# Side-chain changes in a minibinder against a PAAR domain protein

Target sequence: MHRKMIVQGDKTTKNGVVTTGDPTMTCGGKPLAFVGAEVSCPACNSTGKIANVMPYMPMTFCGGKQVALEDDICLCKCDPAPKLIASQSDMVMTM

Starting binder sequence: SSNGGFSPKQIAQYKGLAIDTLKQIIKMAGGPEKEIKKAAKEALKEAKKAKTRDDVVKVLDKFLKETKEEVEKTKNSFVKNFWEQIKNLYDFLS

The predicted pose of the binder on its target:
């Protein structure tokens, strides 16, 4: 089972945009996102944060940031919480 | 209301997220993180009993307060990261 990693600029199921990433680690020129990275959510007019949902493995990068994965959720005012959509398939977490 | 404007489905989702995150903290806490591991196990027991948003918030608040100093000192980045996920969830719910 593979879950694709999320990068800055990736969207959510409610047209949210991941606005935070770590520019020191990129995939296709886009900074890798992480747990707690910010998401601008126009559907509920709030800024959310990425949270991991199972299944995943602990995997950190650059200063202990946990990788964000496709189908992770955005903690924002939306009900249900939006899911993250990956734009790339080169960097994945295998479970 | 008892759920602070969150639906019962939202509370179940966020309770599940808290439970899963606490399990990861327990898994990743080693010998240096004995007190964090103990606190996470107690929080996990209480989270499984939680029914309302207020229940979940109380469990997370106690966990965060009991563990903050040890988490600030640890070099275990997995424990730090998932502790921050609990904090973000607490801030979001409270």
């Amino acid at each position: 089972m593979h879950r694709k990693m999320i990068v800055q600029g990736d969207k959510t199921t409610k047209n949210g945009v991941v606005t935070t990433g770590d520019p020191t680690m990129t995939c296709g020129g886009k900074p890798l996102a992480f747990v707690g990275a910010e998401v601008s959510c126009p559907a509920c007019n709030s800024t959310g944060k990425i949270a991991n949902v199972m299944p995943y493995m602990p995997m950190t990068f650059c200063g202990g940031k946990q990788v964000a994965l496709e189908d992770d959720i955005c903690l924002c005012k939306c009900d249900p919480a939006p899911k993250l959509i990956a734009s790339q398939s080169d960097m994945v977490m295998t479970m | 209301s008892s759920n602070g404007g969150f639906s019962p489905k939202q509370i179940a989702q966020y309770k599940g997220l808290a439970i899963d995150t606490l399990k990861q903290i327990i898994k990743m806490a080693g010998g240096p993180e004995k007190e964090i591991k103990k606190a996470a196990k107690e929080a996990l027991k209480e989270a499984k009993k939680a029914k309302t948003r207020d229940d979940v918030v109380k469990v997370l608040d106690k966990f965060l307060k009991e563990t903050k100093e040890e988490v600030e000192k640890t070099k275990n980045s997995f424990v730090k990261n998932f502790w921050e996920q609990i904090k973000n969830l607490y801030d979001f719910l409270s």

The target was a zinc-binding Pro-Ala-Ala-Arg (PAAR) domain protein from Burkholderiaceae, involved in type VI secretion. Helices 1 and 4 of the 94-residue binder covered a largely hydrophobic patch around target strand residues Ala51 and Leu75, flanked by loops carrying Met54 to Thr60 and Cys76 to Ala81. All structures were generated computationally, and all effects on binding were predicted from them rather than measured. Each variant was made from the working design, the best so far, and compared with it.

## Leucine 17 to phenylalanine

Binder Leu17, in helix 1, rested against target Ala51. With phenylalanine there, the variant scored far below the starting design. The ring still met Ala51, but binder Gln85 no longer did, suggesting that the extra bulk crowded a neighbour.

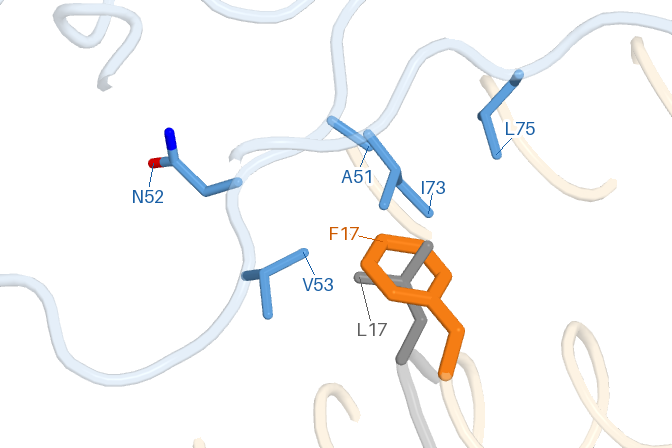
Leucine 17 to phenylalanine, with the old side chain gray, the new one orange and target residues, including Ala51 and Leu75, blue. Only one of the repeated predictions is pictured each time, with dashes for its possible hydrogen bonds; some don't hold up in repeat predictions, and the text doesn't count them.

## Leucine 89 to tryptophan and phenylalanine 92 to tyrosine

In binder helix 4, Leu89 and Phe92 both touched target Leu75, and Phe92 also reached Cys76. Enlarging both was predicted to weaken binding greatly. Trp89 spread over target Ala51, Ile73 and Leu75, and Tyr92 hydrogen-bonded to the Cys76 backbone. Binder Gln85, however, lost Ala51 and its bond to the target Asn52 backbone, which may have outweighed these gains.

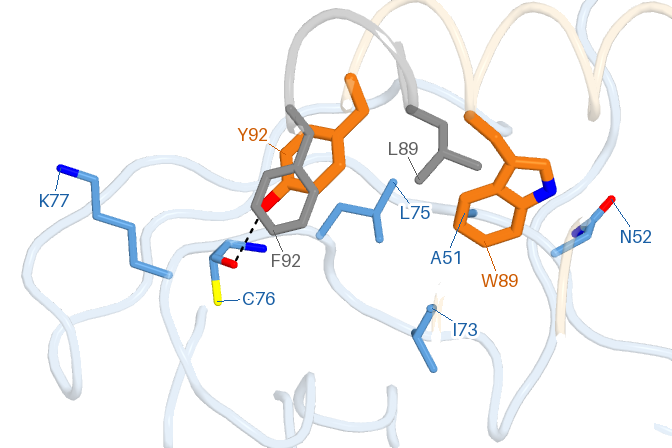
Leucine 89 to tryptophan and phenylalanine 92 to tyrosine, near target Ala51, Leu75 and Cys76.

## Glutamine 24 to alanine

Gln24, in binder helix 1, lay against target Tyr56. The alanine variant scored below the working design. Ala24 only grazed target Met54, and despite new hydrogen bonds elsewhere, other binder residues lost contacts with Met54, Pro58 and Thr60. A longer side chain probably helped seat this target loop.

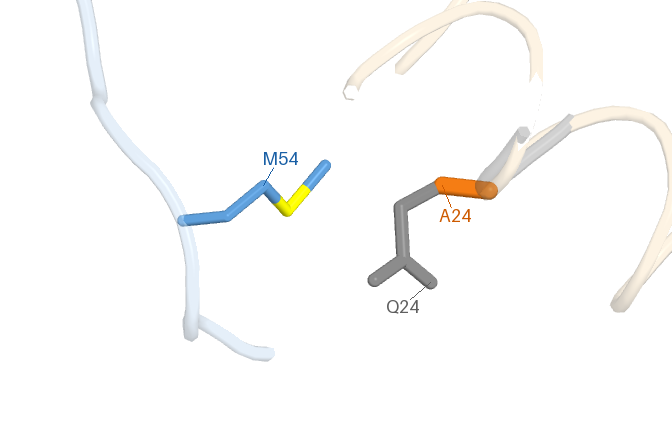
Glutamine 24 to alanine beside target Met54, with the old binder laid onto the new pose.

## Tyrosine 14 to phenylalanine and leucine 17 to lysine

In helix 1, binder Tyr14 covered target Leu75, while Leu17 met Ala51. By the model, the double variant was far less likely to bind. It could not be placed reliably on the target. Burying a charged lysine is a plausible cause, although the lost tyrosine hydroxyl may also have mattered.

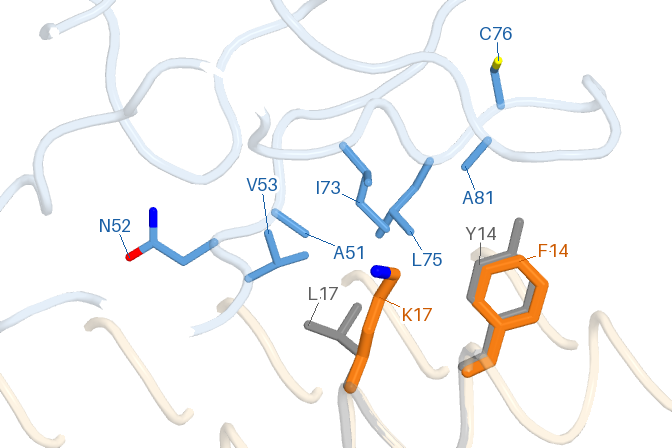
Tyrosine 14 to phenylalanine and leucine 17 to lysine, laid onto the earlier pose near target Ala51 and Leu75.

## Glutamine 10 to glutamate and leucine 17 to phenylalanine

Binder Gln10, early in helix 1, touched target Asp79, and Leu17 touched Ala51. Changing both gave a variant that scored far below the working design, with no dependable binding orientation. Glutamate might repel Asp79, but Phe17 alone had already caused a large drop.

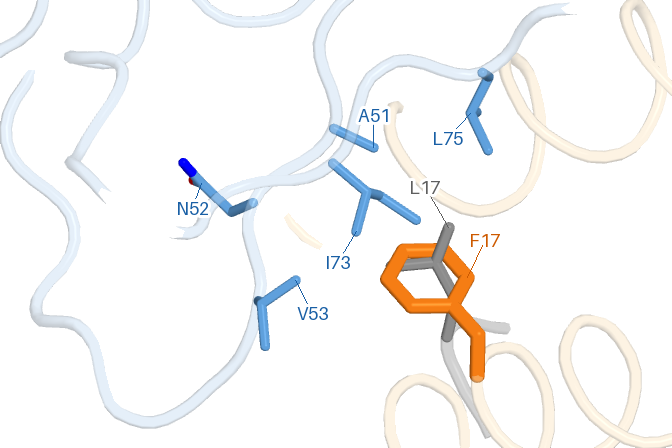
Leucine 17 to phenylalanine among target Ala51, Ile73 and Leu75.

## Leucine 17 to arginine

Arginine next replaced the binder leucine over target Ala51. This variant was predicted to bind more weakly. Arg17 hydrogen-bonded to the target Asn52 backbone, but the binder shifted, losing the bond from its Ser7 to target Asp79 and contacts with Met54 and Pro58. Together with the phenylalanine result, this suggested a site suited to a medium-sized aliphatic group.

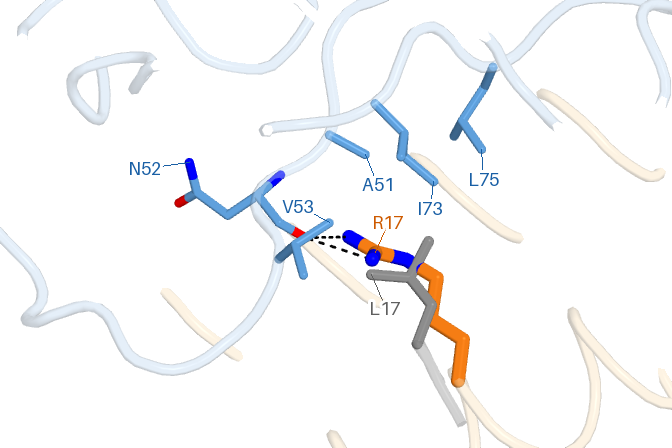
Leucine 17 to arginine near target Ala51 and Asn52.

## Proline 32 to glutamate

Pro32 sat in a binder loop without lasting target contact. The glutamate variant scored above the starting design and became the working design. Glu32 made no stable contact either, so the interface did not explain the gain.

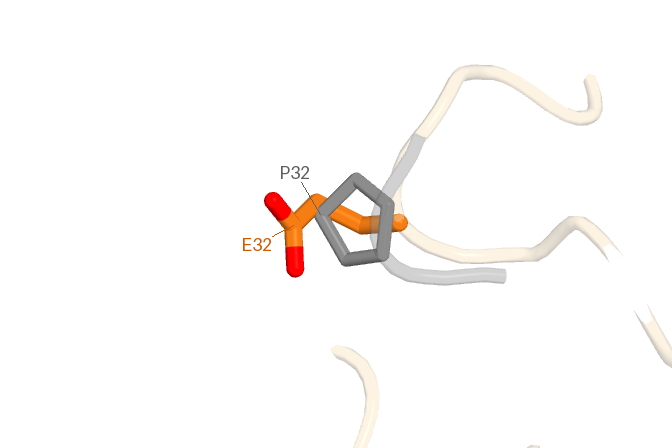
Proline 32 to glutamate, with no target residue close enough to draw.

## Glutamine 13 to methionine and leucine 89 to tyrosine

Binder Gln13, in helix 1, brushed target Ile73, Pro80 and Ala81, while Leu89 now only skimmed Leu75. The two changes were predicted to make binding much weaker. Met13 settled on Ala81 and Tyr89 bonded to the target Asn52 backbone, but the binder moved, and helix 1 lost contacts with target Met54, Tyr56 and Pro58. A large ring at position 89 was again suspect, though never tested alone.

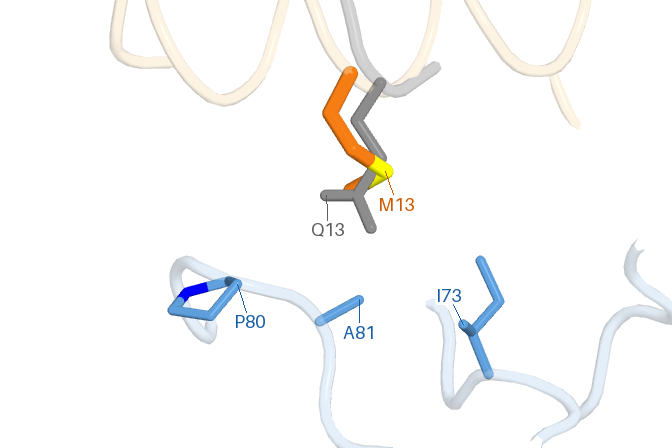
Glutamine 13 to methionine beside target Ile73, Pro80 and Ala81.

## Tyrosine 14 to histidine and phenylalanine 78 to leucine

Binder Tyr14 contacted target Leu75, and Phe78, in helix 4, spanned Pro58, Met59 and Thr60. The model rated this variant less likely to bind. His14 scarcely reached Leu75, and Leu78 kept only Pro58. Both smaller side chains probably buried less hydrophobic surface, but their effects could not be separated.

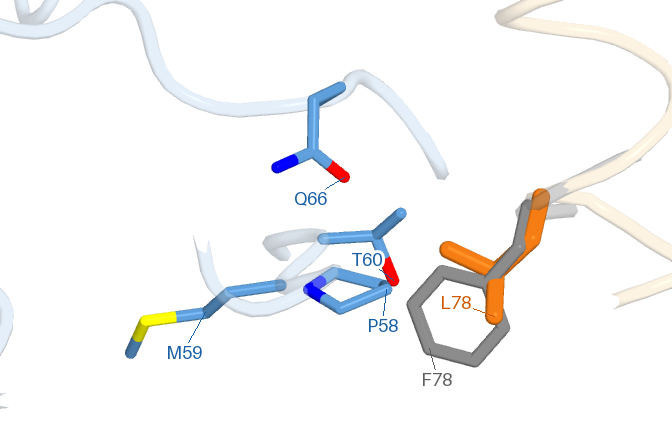
Phenylalanine 78 to leucine near target Pro58, Met59 and Thr60.

## Valine 56 to isoleucine and phenylalanine 82 to leucine

Binder Val56, in helix 3, had no persistent target contact, whereas Phe82, in helix 4, lay on target Tyr56 and Pro58. The variant was predicted to bind more tightly, and both changes were carried forward. Leu82 retained Tyr56, and Ile56 stayed out of the interface. Binder Gln10 gained bonds to the backbone of target Lys77 and Cys78, and binder Ser77 met target Thr60 as Phe78 left it. Either change might have let the helices settle more favourably.

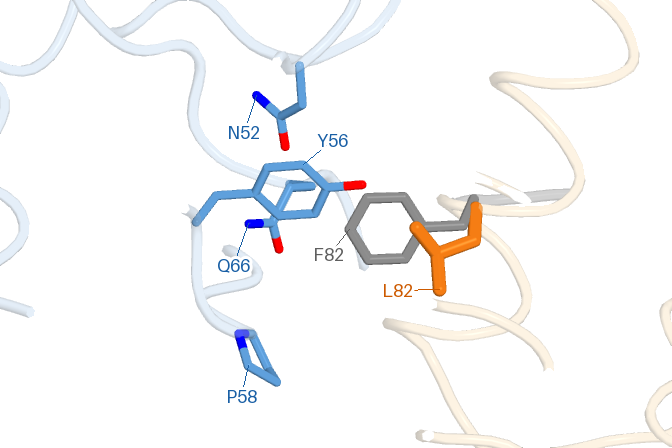
Phenylalanine 82 to leucine beside target Tyr56 and Pro58.

## Tyrosine 14 to glutamine and glutamine 24 to aspartate

Binder Tyr14 rested on target Leu75, and Gln24 now touched both Met54 and Tyr56. Their replacements scored far below the working design. No reliable complex emerged, perhaps because the changes removed an aromatic cover and put a short, charged group beside nonpolar surface.

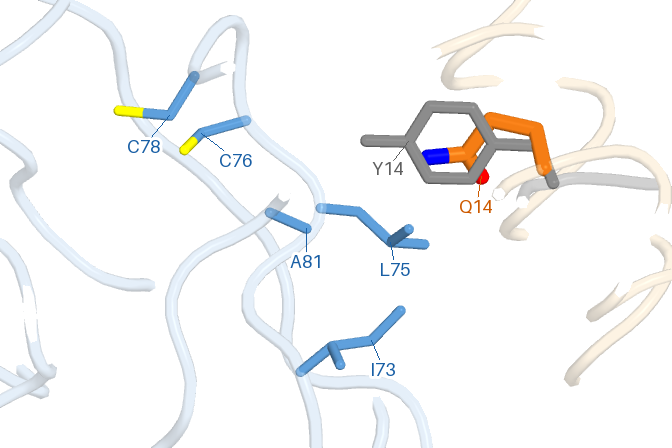
Tyrosine 14 to glutamine near target Ile73, Leu75 and Cys76.

## Serine 77 to alanine

Ser77, in binder helix 4, sat against target Thr60. Alanine left predicted binding essentially unchanged and was not kept. Ala77 preserved the contact, so the hydroxyl appeared dispensable, although binder Gln10 lost its bond to target Lys77.

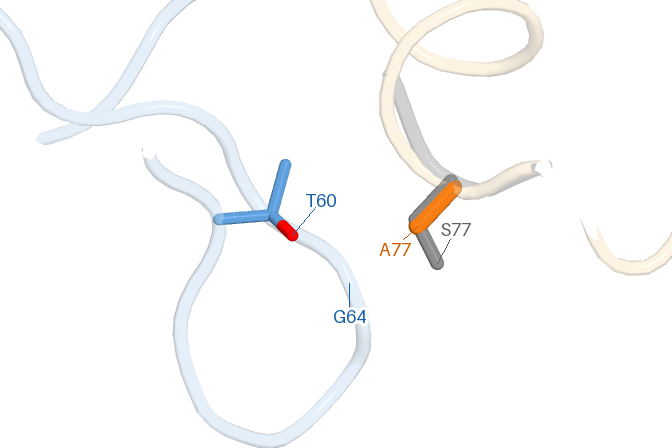
Serine 77 to alanine beside target Thr60 and Gly64.

## Threonine 21 to valine and serine 77 to arginine

Binder Thr21, in helix 1, lightly touched target Tyr56, and Ser77 met Thr60. Much weaker binding was predicted for this pair of changes. Val21 held no contact, and Arg77 merely grazed target Gly64. Binder Phe78 lost target Tyr56 and Gln66, and binder Asn81 lost its bond to Gln66, possibly because arginine was too bulky here.

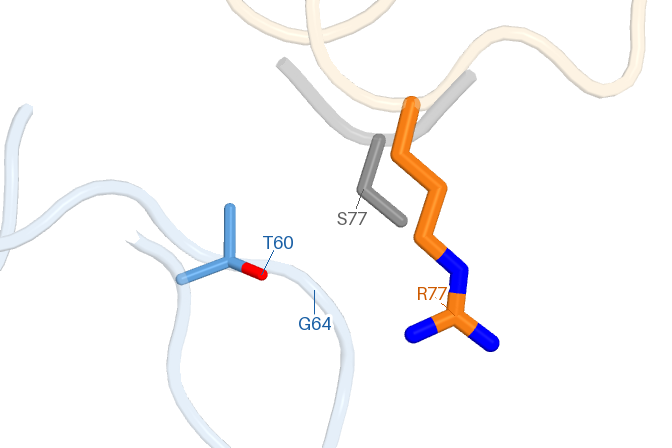
Serine 77 to arginine beside target Thr60 and Gly64.

## Glycine 4 to serine

Gly4, in the binder's N-terminal loop, had no regular partner on the target. The serine variant scored about level with the working design and was not retained. Ser4 likewise made no lasting contact, consistent with the neutral result.

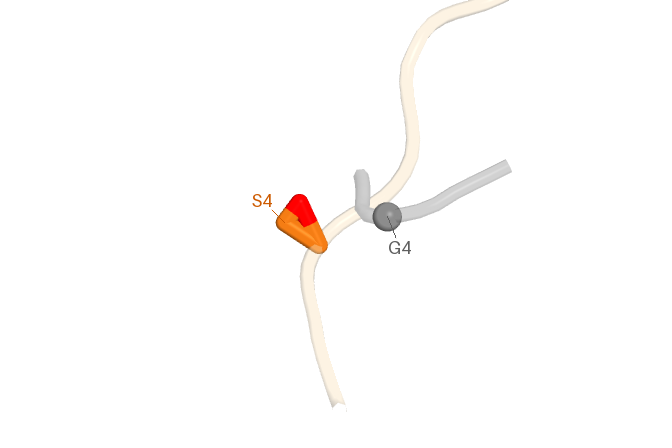
Glycine 4 to serine, with the old binder laid onto the new pose and no target residue close enough to draw.

## Glutamine 24 to glutamate and serine 77 to glutamate

Binder Gln24 contacted target Met54 and Tyr56, and Ser77 contacted Thr60. With two glutamates, the design was less likely to bind, by the model. Glu77 hydrogen-bonded to Thr60 and reached target Gly64, but Glu24 lost Tyr56. Partly burying two charges may have cost more than the new bond returned.

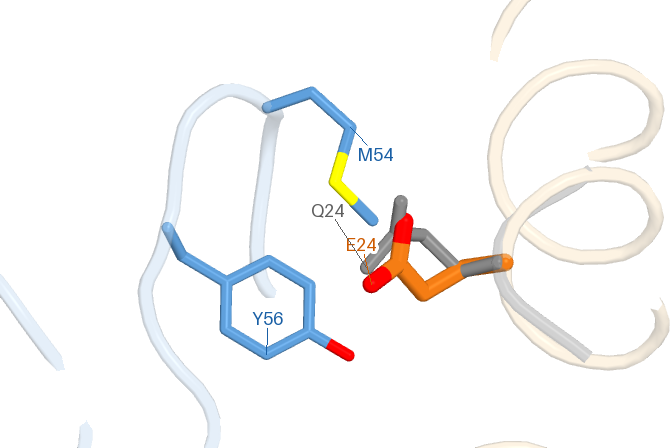
Glutamine 24 to glutamate beside target Met54 and Tyr56.

## Glutamine 13 to phenylalanine and glutamine 24 to leucine

Binder Gln13 by now bonded to the target Ala81 backbone, while Gln24 lay on Met54 and Tyr56. This variant scored about the same, leaving the working design in place. Leu24 kept both partners and Phe13 met target Ile73, but the backbone bonds from binder positions 10 and 13 disappeared. Hydrophobic packing may have offset their loss.

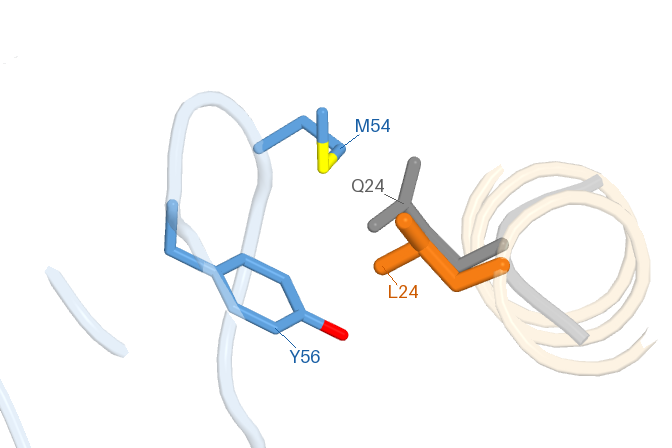
Glutamine 24 to leucine beside target Met54 and Tyr56.

## The final design and the target's preferences

The best design combined proline 32 to glutamate, valine 56 to isoleucine and phenylalanine 82 to leucine. It scored far above the start, with a confidently predicted interface.

Final sequence: SSNGGFSPKQIAQYKGLAIDTLKQIIKMAGGEEKEIKKAAKEALKEAKKAKTRDDIVKVLDKFLKETKEEVEKTKNSFVKNLWEQIKNLYDFLS

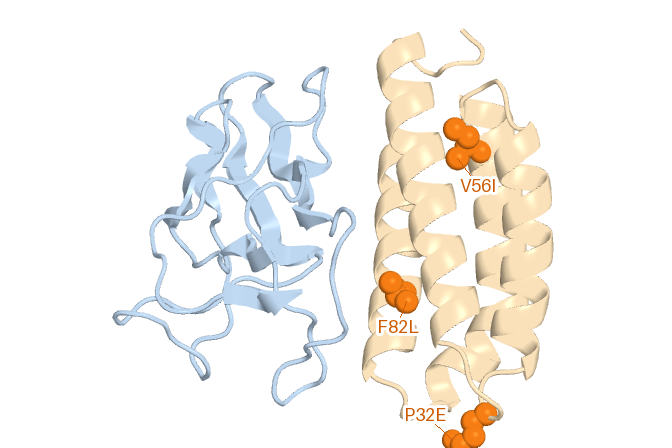
The final complex, with the target pale blue, the binder pale orange and the changed side chains as orange spheres.

The predictions favoured a hydrophobic centre, with aromatic binder residues at 14 and 92 over target Leu75, phenylalanine at 78 along target Tyr56 to Pro58, and leucine at 17. Leucine at 82 was favoured together with isoleucine at 56, as was glutamate at 32 outside the interface. Position 24 suited an uncharged side chain long enough to reach target Tyr56, and position 77 a small one. Around these, polar binder residues supplied hydrogen bonds: Ser7 to target Asp79, and Gln10, Gln13, Asn81 and Gln85 to the target backbone.

The predictions disfavoured bulk or positive charge at 17 and truncation at 24. On the less certain evidence of paired changes, they also disfavoured large rings at 89, smaller residues at 14 and 78, and charge at 24 or 77. New contacts were no guarantee of tighter predicted binding when they displaced existing ones.